Scientist: The target is a DUF6378 domain-containing protein, with this sequence: MKKLEALEAAMHAVEQRGENYGDVRENHQRIASLWSVVLGQDVTPEQVVLCMTCLKVARLMETPKHEDSWVDIAGYGACGAEIADG
The starting minibinder is: MKIISFSEERRKRRLKKALELDEEMENMSVDEIIEFVEEMVRESDDPDDVLVVFFVATDQLTDMASEFSPEEFEQFLQNVTEFIKELRKKQ

Modelled complex:
Amino acid sequence: MKKLEALEAAMHAVEQRGENYGDVRENHQRIASLWSVVLGQDVTPEQVVLCMTCLKVARLMETPKHEDSWVDIAGYGACGAEIADG
Amino acid sequence: MKIISFSEERRKRRLKKALELDEEMENMSVDEIIEFVEEMVRESDDPDDVLVVFFVATDQLTDMASEFSPEEFEQFLQNVTEFIKELRKKQ
């Protein structure tokens, strides 16, 4: 997969999530609230995105040719940047 | 001679489990993932395994946004959360 193809795939995935889930901050805040209950500690929406990113990194350490994980990391980076901007 | 700490060995086991589940769930439909998680939560004696399954499923279902309404996703997360709370009260 070429680098521009990966970025294009990530843009498409981010657009799909925006159309189906609405505000990226609210969706990840919803997840963070539920994770906070499960873990018994405060979890932020930024931490949710970072944890999901870490899972994809771990996958790629075992399987470097798994293209969807590379695309997912790029998409999570974009989502994380928007969440942090507020 | 070095003894790998119990905490390091347990963390390594959880990571291996998470990677196996991530690969397995990649090929499942939304309904299959939900059924798989519910079965694992019901049958497992180990709260750590339940948490790993829940986190991996959350990641996979988030990637499948076009197949899952926000309300269905919210209800799934709430159902699993309530079940985990019940398991922890029995311990």
């Amino acid at each position: 997969m070429k680098k521009l193809e990966a970025l294009e795939a990530a843009m498409h995935a981010v657009e799909q999530r925006g159309e189906n889930y609405g505000d990226v901050r609210e969706n990840h805040q919803r997840i963070a609230s539920l994770w906070s209950v499960v873990l018994g500690q405060d979890v932020t929406p930024e931490q949710v995105v970072l944890c999901m990113t870490c899972l994809k990194v771990a996958r790629l350490m075992e399987t470097p040719k798994h293209e969807d994980s590379w695309v997912d990391i790029a998409g999570y980076g974009a989502c994380g940047a928007e969440i942090a901007d507020g | 001679m070095k003894i790998i700490s119990f905490s390091e060995e347990r963390r390594k086991r959880r990571l291996k489990k998470a990677l196996e589940l991530d690969e397995e769930m990649e090929n499942m439909s939304v309904d299959e993932i939900i059924e798989f998680v519910e079965e694992m939560v019901r049958e497992s004696d180990d709260p750590d395994d339940v948490l790993v399954v829940f986190f991996v499923a959350t990641d996979q279902l988030t990637d499948m946004a076009s197949e899952f309404s926000p309300e269905e996703f919210e209800q799934f997360l709430q159902n699993v959360t309530e079940f985990i709370k019940e398991l922890r009260k029995k311990q």

Colleague: All the structures and binding outcomes here come from computation, and none is a measurement.

Scientist: Does L19F/F55Y improve the binder's affinity?

Colleague: No, predicted affinity drops. These mutations enlarge side chains in the binder's first and third helices. Neither the start nor the variant settles into a reliable pose, so contacts can't explain the drop.

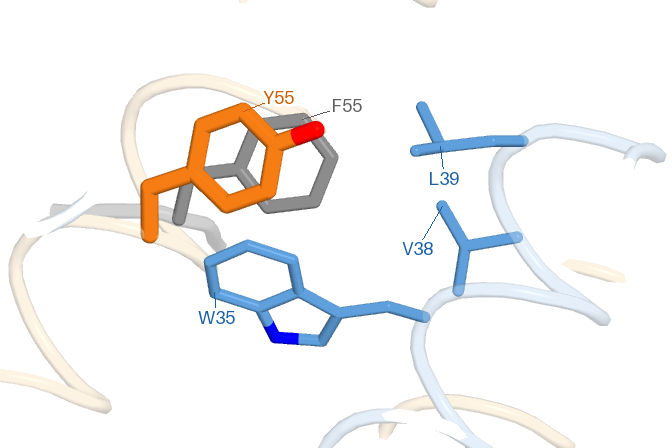
F55Y near target Trp35, Val38 and Leu39, with the old side chain gray, the new one orange and target residues blue. These views use one predicted model apiece and draw its polar contacts as dashes; the text goes by what most predictions agree on, which may be fewer bonds.

Scientist: Were the binder to carry D22Y, how would it fare?

Colleague: Likely worse than the start, which remains the incumbent. An acid in the first helix becomes an aromatic, but the placement on the target is still too uncertain to interpret.

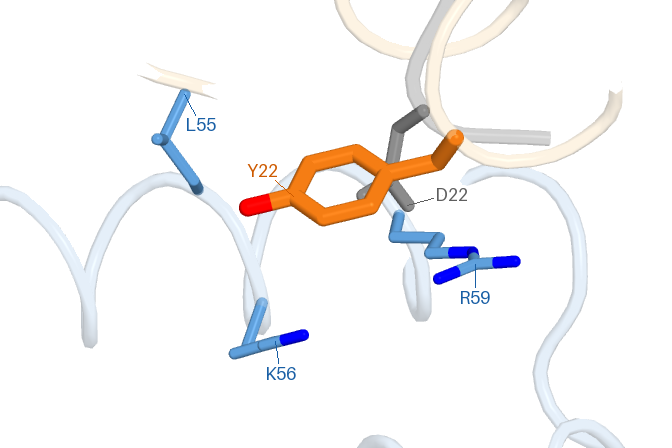
D22Y with target Leu55, Lys56 and Arg59.

Scientist: Is I4L/P70K better, worse or a tie?

Colleague: A predicted tie, so the start stays. A pose does emerge: binder Lys70, in the fourth helix, lies against target Tyr21 and forms a backbone-to-backbone hydrogen bond with Asn20, though its charge sits near the target's similarly positive Arg30. Binder Leu4, in a loop, makes no lasting contact.

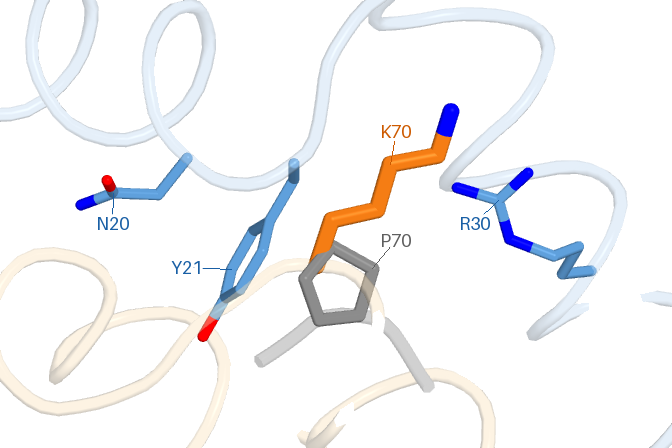
P70K with target Asn20, Tyr21 and Arg30.

Scientist: Does L15N/K85R raise affinity?

Colleague: No, computed affinity falls. The first helix trades a hydrophobic residue for a polar one, and the fourth swaps one positive residue for another. Without a dependable pose, I can't blame either.

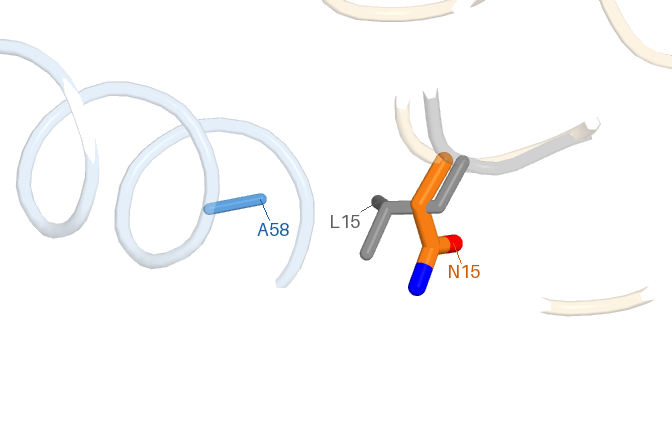
L15N near target Ala58.

Scientist: How would A18S fare against the incumbent?

Colleague: Likely worse. Serine generally favors helices less than alanine, so it might unsettle the binder's first helix, but there are no trustworthy contacts to consult.

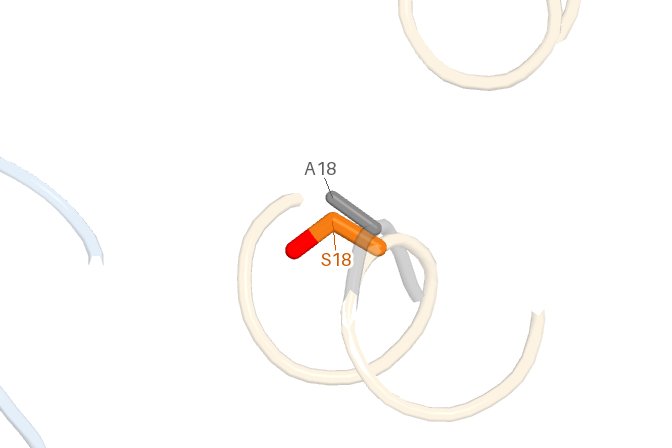
A18S, with the old binder laid onto the new pose and no target residue close enough to draw.

Scientist: What's the verdict on D63T/P70K?

Colleague: Far better in the prediction, and it becomes the incumbent. Where the start had no clear placement, binder Thr63, in a loop, now grazes target Arg17, Asp72 and Tyr76. Binder Lys70 again rests on target Tyr21, near Arg30. Since P70K only tied alongside I4L, I suspect D63T matters, perhaps by removing a negative charge near target Asp72. It never appears alone, though, so the gain may need both.

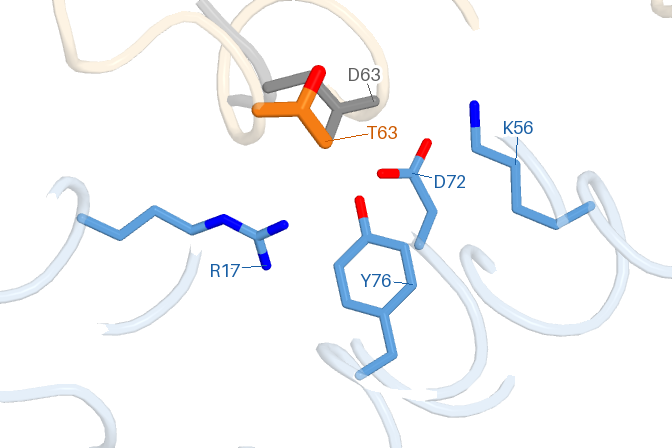
D63T with target Arg17, Lys56, Asp72 and Tyr76.

Scientist: Does adding T62N/Q78R improve affinity?

Colleague: Yes, modelled affinity improves, and both carry forward. In the binder's third helix, Thr62 leaned on target Met52, whereas Asn62 hydrogen-bonds to Asn27, His28 and Tyr76 and touches Ile31. An amide can both donate and accept hydrogen bonds, which plausibly suits that polar cluster. Binder Gln78 skimmed target Leu34, while Arg78 has no stable partner.

Packing shifts too: binder Phe68, Leu77 and Val80 pick up target Tyr21, Arg30 and Leu34, respectively, while binder Phe54 and Val56 lose contacts. Asn62 is the likelier contributor, but it isn't isolated.

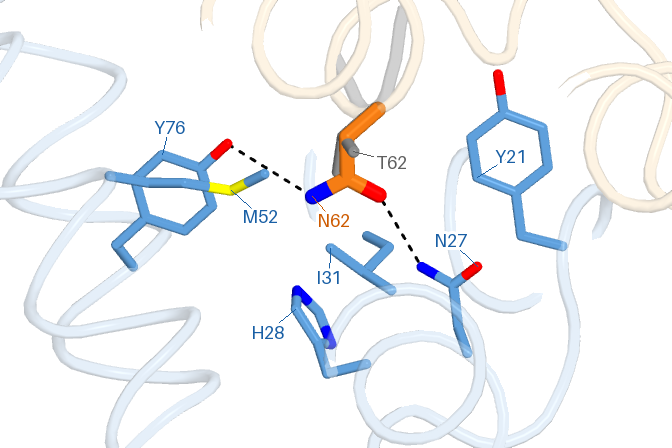
T62N with target Tyr21, Asn27, His28, Ile31, Met52 and Tyr76.

Scientist: Where would L15V/E74Q leave the binder?

Colleague: Likely on par with the incumbent, which stays. Binder Leu15 only brushed target Ala58, and Val15 makes no consistent contact. In the fourth helix, Gln74 gives up Glu74's salt bridge to target Arg30 but still lies against it. That charge pair seems dispensable.

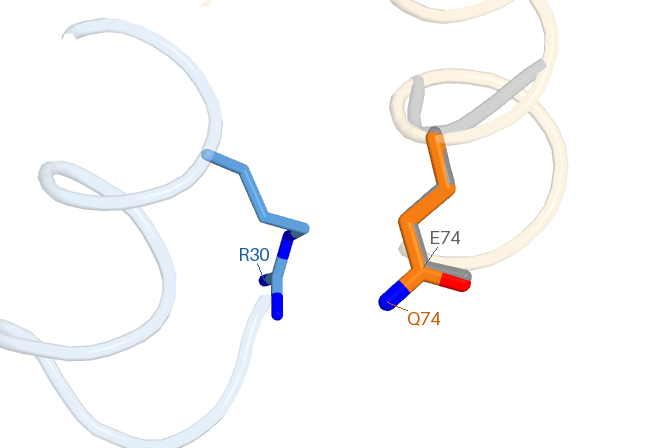
E74Q beside target Arg30.

Scientist: Better, worse or tie for F68I/V80F?

Colleague: A computed tie, so neither is kept. In the binder's loop, Ile68 covers target Tyr21 as Phe68 did. In the fourth helix, Val80 touched target Leu34, while the larger Phe80 reaches Val38 instead. Other contacts come and go, so the packing appears to rearrange without net benefit.

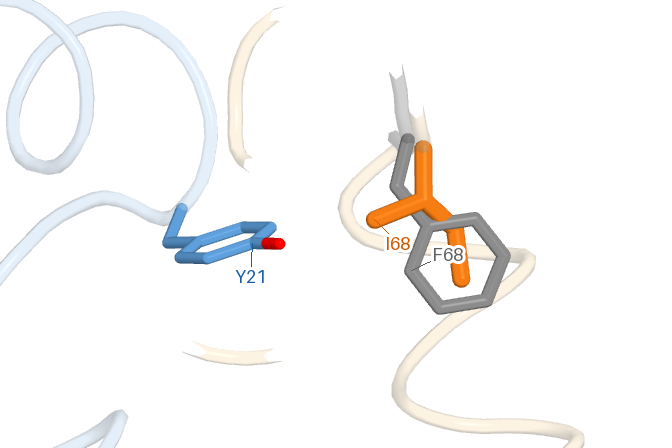
F68I beside target Tyr21.

Scientist: Does L19N/L61K strengthen binding?

Colleague: No, predicted affinity drops sharply, and the pose becomes unreliable. Binder Leu19 sat against target Ala58 and Arg59, and Leu61 hydrogen-bonded through its backbone to target Tyr21. Lysine could make that backbone bond too, so I suspect the loss of hydrophobic side chains, at the interface or within the binder's fold. I can't apportion the damage.

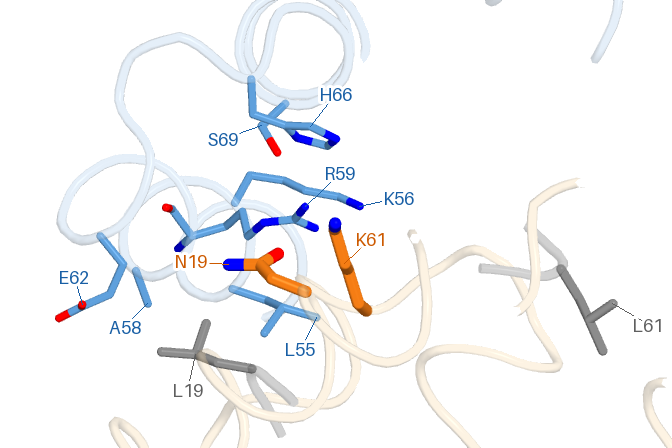
L19N/L61K laid onto the earlier design's pose, with target residues including Leu55, Lys56, Ala58 and Arg59.

Scientist: How would the binder do with F55I?

Colleague: Likely better, and this is the new incumbent. Binder Phe55 touched target Trp35, Cys51 and Leu55, while Ile55 keeps just Trp35. Its neighbors gain, however: binder Leu51 reaches target Leu39, and Phe54 regains Trp35 and Val38. A smaller hydrophobic side chain may let the third helix seat better on this nonpolar patch. The gain comes despite lost salt bridges from binder Asp22 to target Lys56 and from binder Glu74 to target Arg30.

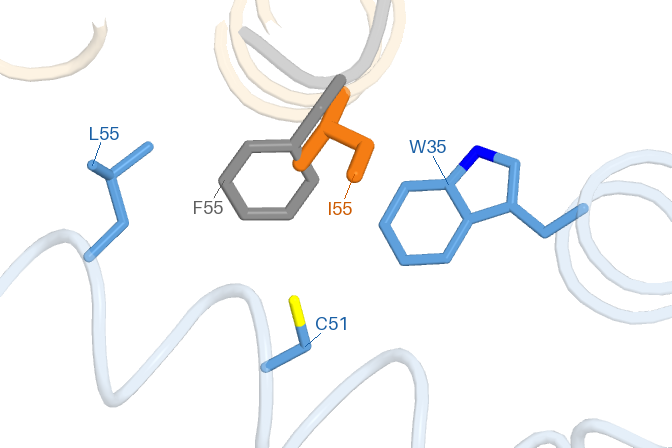
F55I with target Trp35, Cys51 and Leu55.

Scientist: How would you label K70Q/R88L?

Colleague: A tie, by prediction, so the incumbent holds. Binder Gln70 keeps Lys70's backbone bond to target Asn20 and its contact with Tyr21 and Arg30, suggesting the positive charge is unnecessary. Near the binder's end, Arg88 hydrogen-bonded to the backbone of target Val38, which Leu88 merely grazes, at no evident net cost.

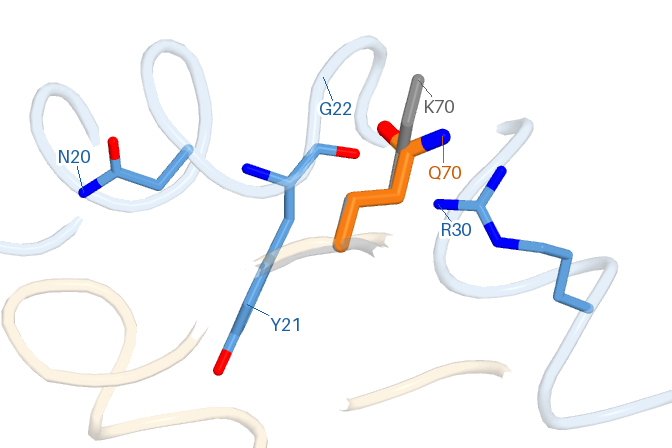
K70Q with target Asn20, Tyr21, Gly22 and Arg30.

Scientist: Does affinity go up with L51W?

Colleague: No, it is predicted to fall. Binder Leu51 lay against target Val38 and Leu39, and Trp51 adds Trp35. Binder Glu74 also recovers its salt bridge. But binder Val56 leaves target Leu55, Phe68 leaves Tyr21, and Lys70 loses its bond to Asn20. I infer that the bulky ring shifts the binder, trading distant contacts for a local one.

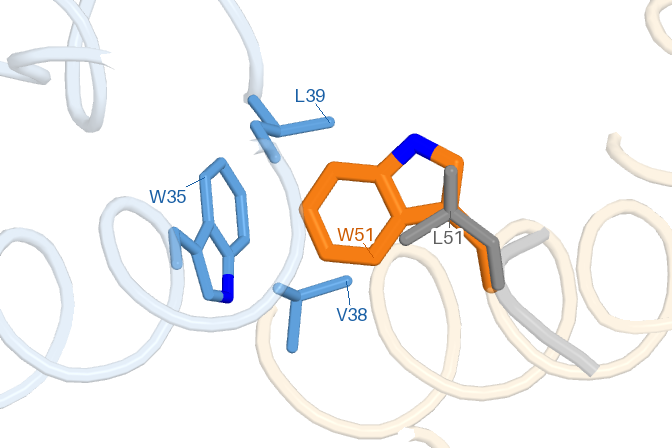
L51W with target Trp35, Val38 and Leu39.

Scientist: Were it to carry E23Y/F54I, how would it compare?

Colleague: Likely better, so both join the incumbent. In the binder's first helix, Tyr23 keeps Glu23's contact with target Arg59 and adds a hydrogen bond to target Thr63. In the third, Phe54 touched target Trp35 and Val38, while Ile54 sits on Leu34 and Val38. Binder Thr58 now hydrogen-bonds to target Trp35 instead of simply resting there, and binder Glu74 regains its salt bridge. Tyrosine's reach and isoleucine's compactness could both help, but their effects aren't separable.

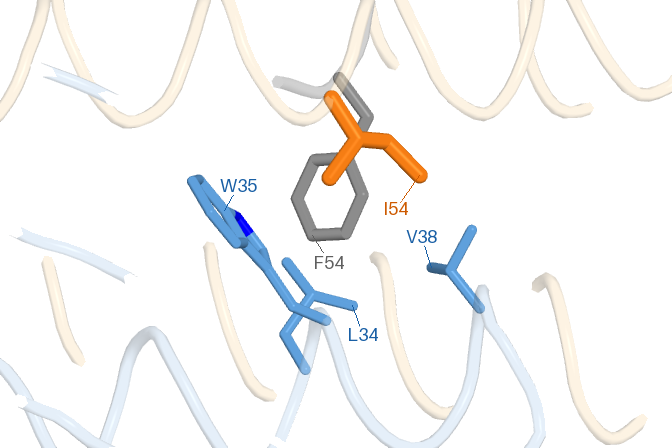
F54I with target Leu34, Trp35 and Val38.

Scientist: Which way does L19D/F68D go?

Colleague: Far worse, as modelled, so neither is kept. Binder Asp19 forms a salt bridge with target Arg59 in place of Leu19's packing against Ala58 and Arg59. Binder Asp68 loses Phe68's hold on target Tyr21, and the hydrogen bonds from binder Thr58 and Lys70 disappear. A new charge pair apparently can't repay the lost hydrophobic contact, though either mutation could dominate.

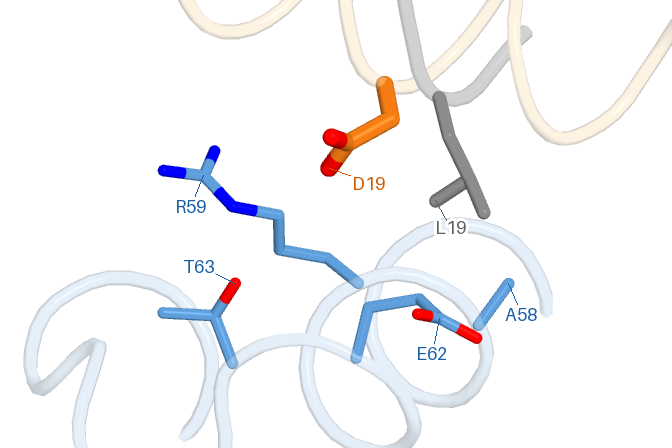
L19D with target Ala58, Arg59, Glu62 and Thr63.

Scientist: Does F68I by itself improve affinity?

Colleague: No, computed affinity is steady, and the incumbent stays. Binder Ile68 replaces Phe68 against target Tyr21, with some contacts gained and lost elsewhere. The position seems to accept a hydrophobic side chain without needing a ring.

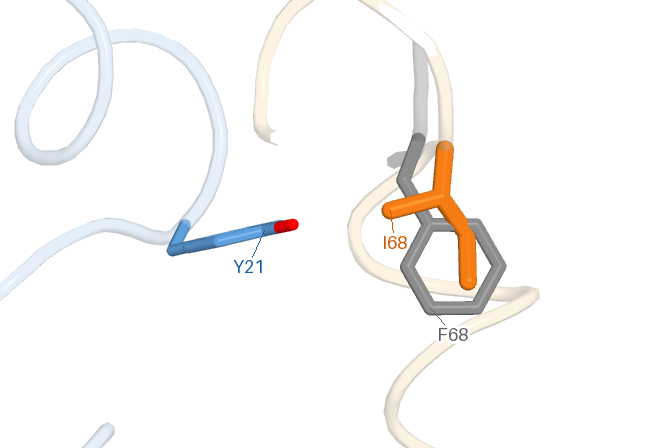
F68I against target Tyr21.

Scientist: Which design is best overall?

Colleague: The one carrying E23Y/F54I/F55I/T62N/D63T/P70K/Q78R, predicted to bind far better than the start, with a confidently modelled interface: MKIISFSEERRKRRLKKALELDYEMENMSVDEIIEFVEEMVRESDDPDDVLVVIIVATDQLNTMASEFSKEEFEQFLRNVTEFIKELRKKQ

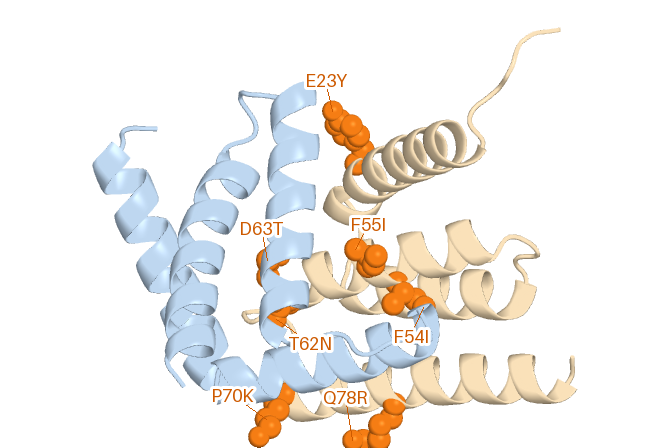
The whole final complex, with the target pale blue, the binder pale orange and side chains that differ from the start as orange spheres.

Scientist: So what does this target want from a binder?

Colleague: The predictions favor medium-sized hydrophobic side chains at binder positions 51, 54 and 55, over the target patch of Leu34, Trp35, Val38, Leu39 and Cys51. Binder Leu77 and Val80 extend that cover at Leu34. Around target Tyr21, they favor nonpolar residues such as binder Phe73 and either phenylalanine or isoleucine at 68.

Between those areas, they favor polar partners: binder Asn62 for target Asn27, His28 and Tyr76, binder Thr58 for Trp35, and binder Asp59 for Lys56 and Tyr76, with an uncharged threonine at binder position 63. Target Arg59 is met by binder Leu19 and Tyr23, with salt bridges from Asp22 and Glu26. The charges at binder positions 70, 74 and 88 look negotiable.

The predictions disfavor tryptophan at binder position 51, and polar or charged replacements for binder Leu19, Leu61 and Phe68, although those come only in pairs. Above all, they argue against sacrificing the overall fit for an extra local contact or salt bridge.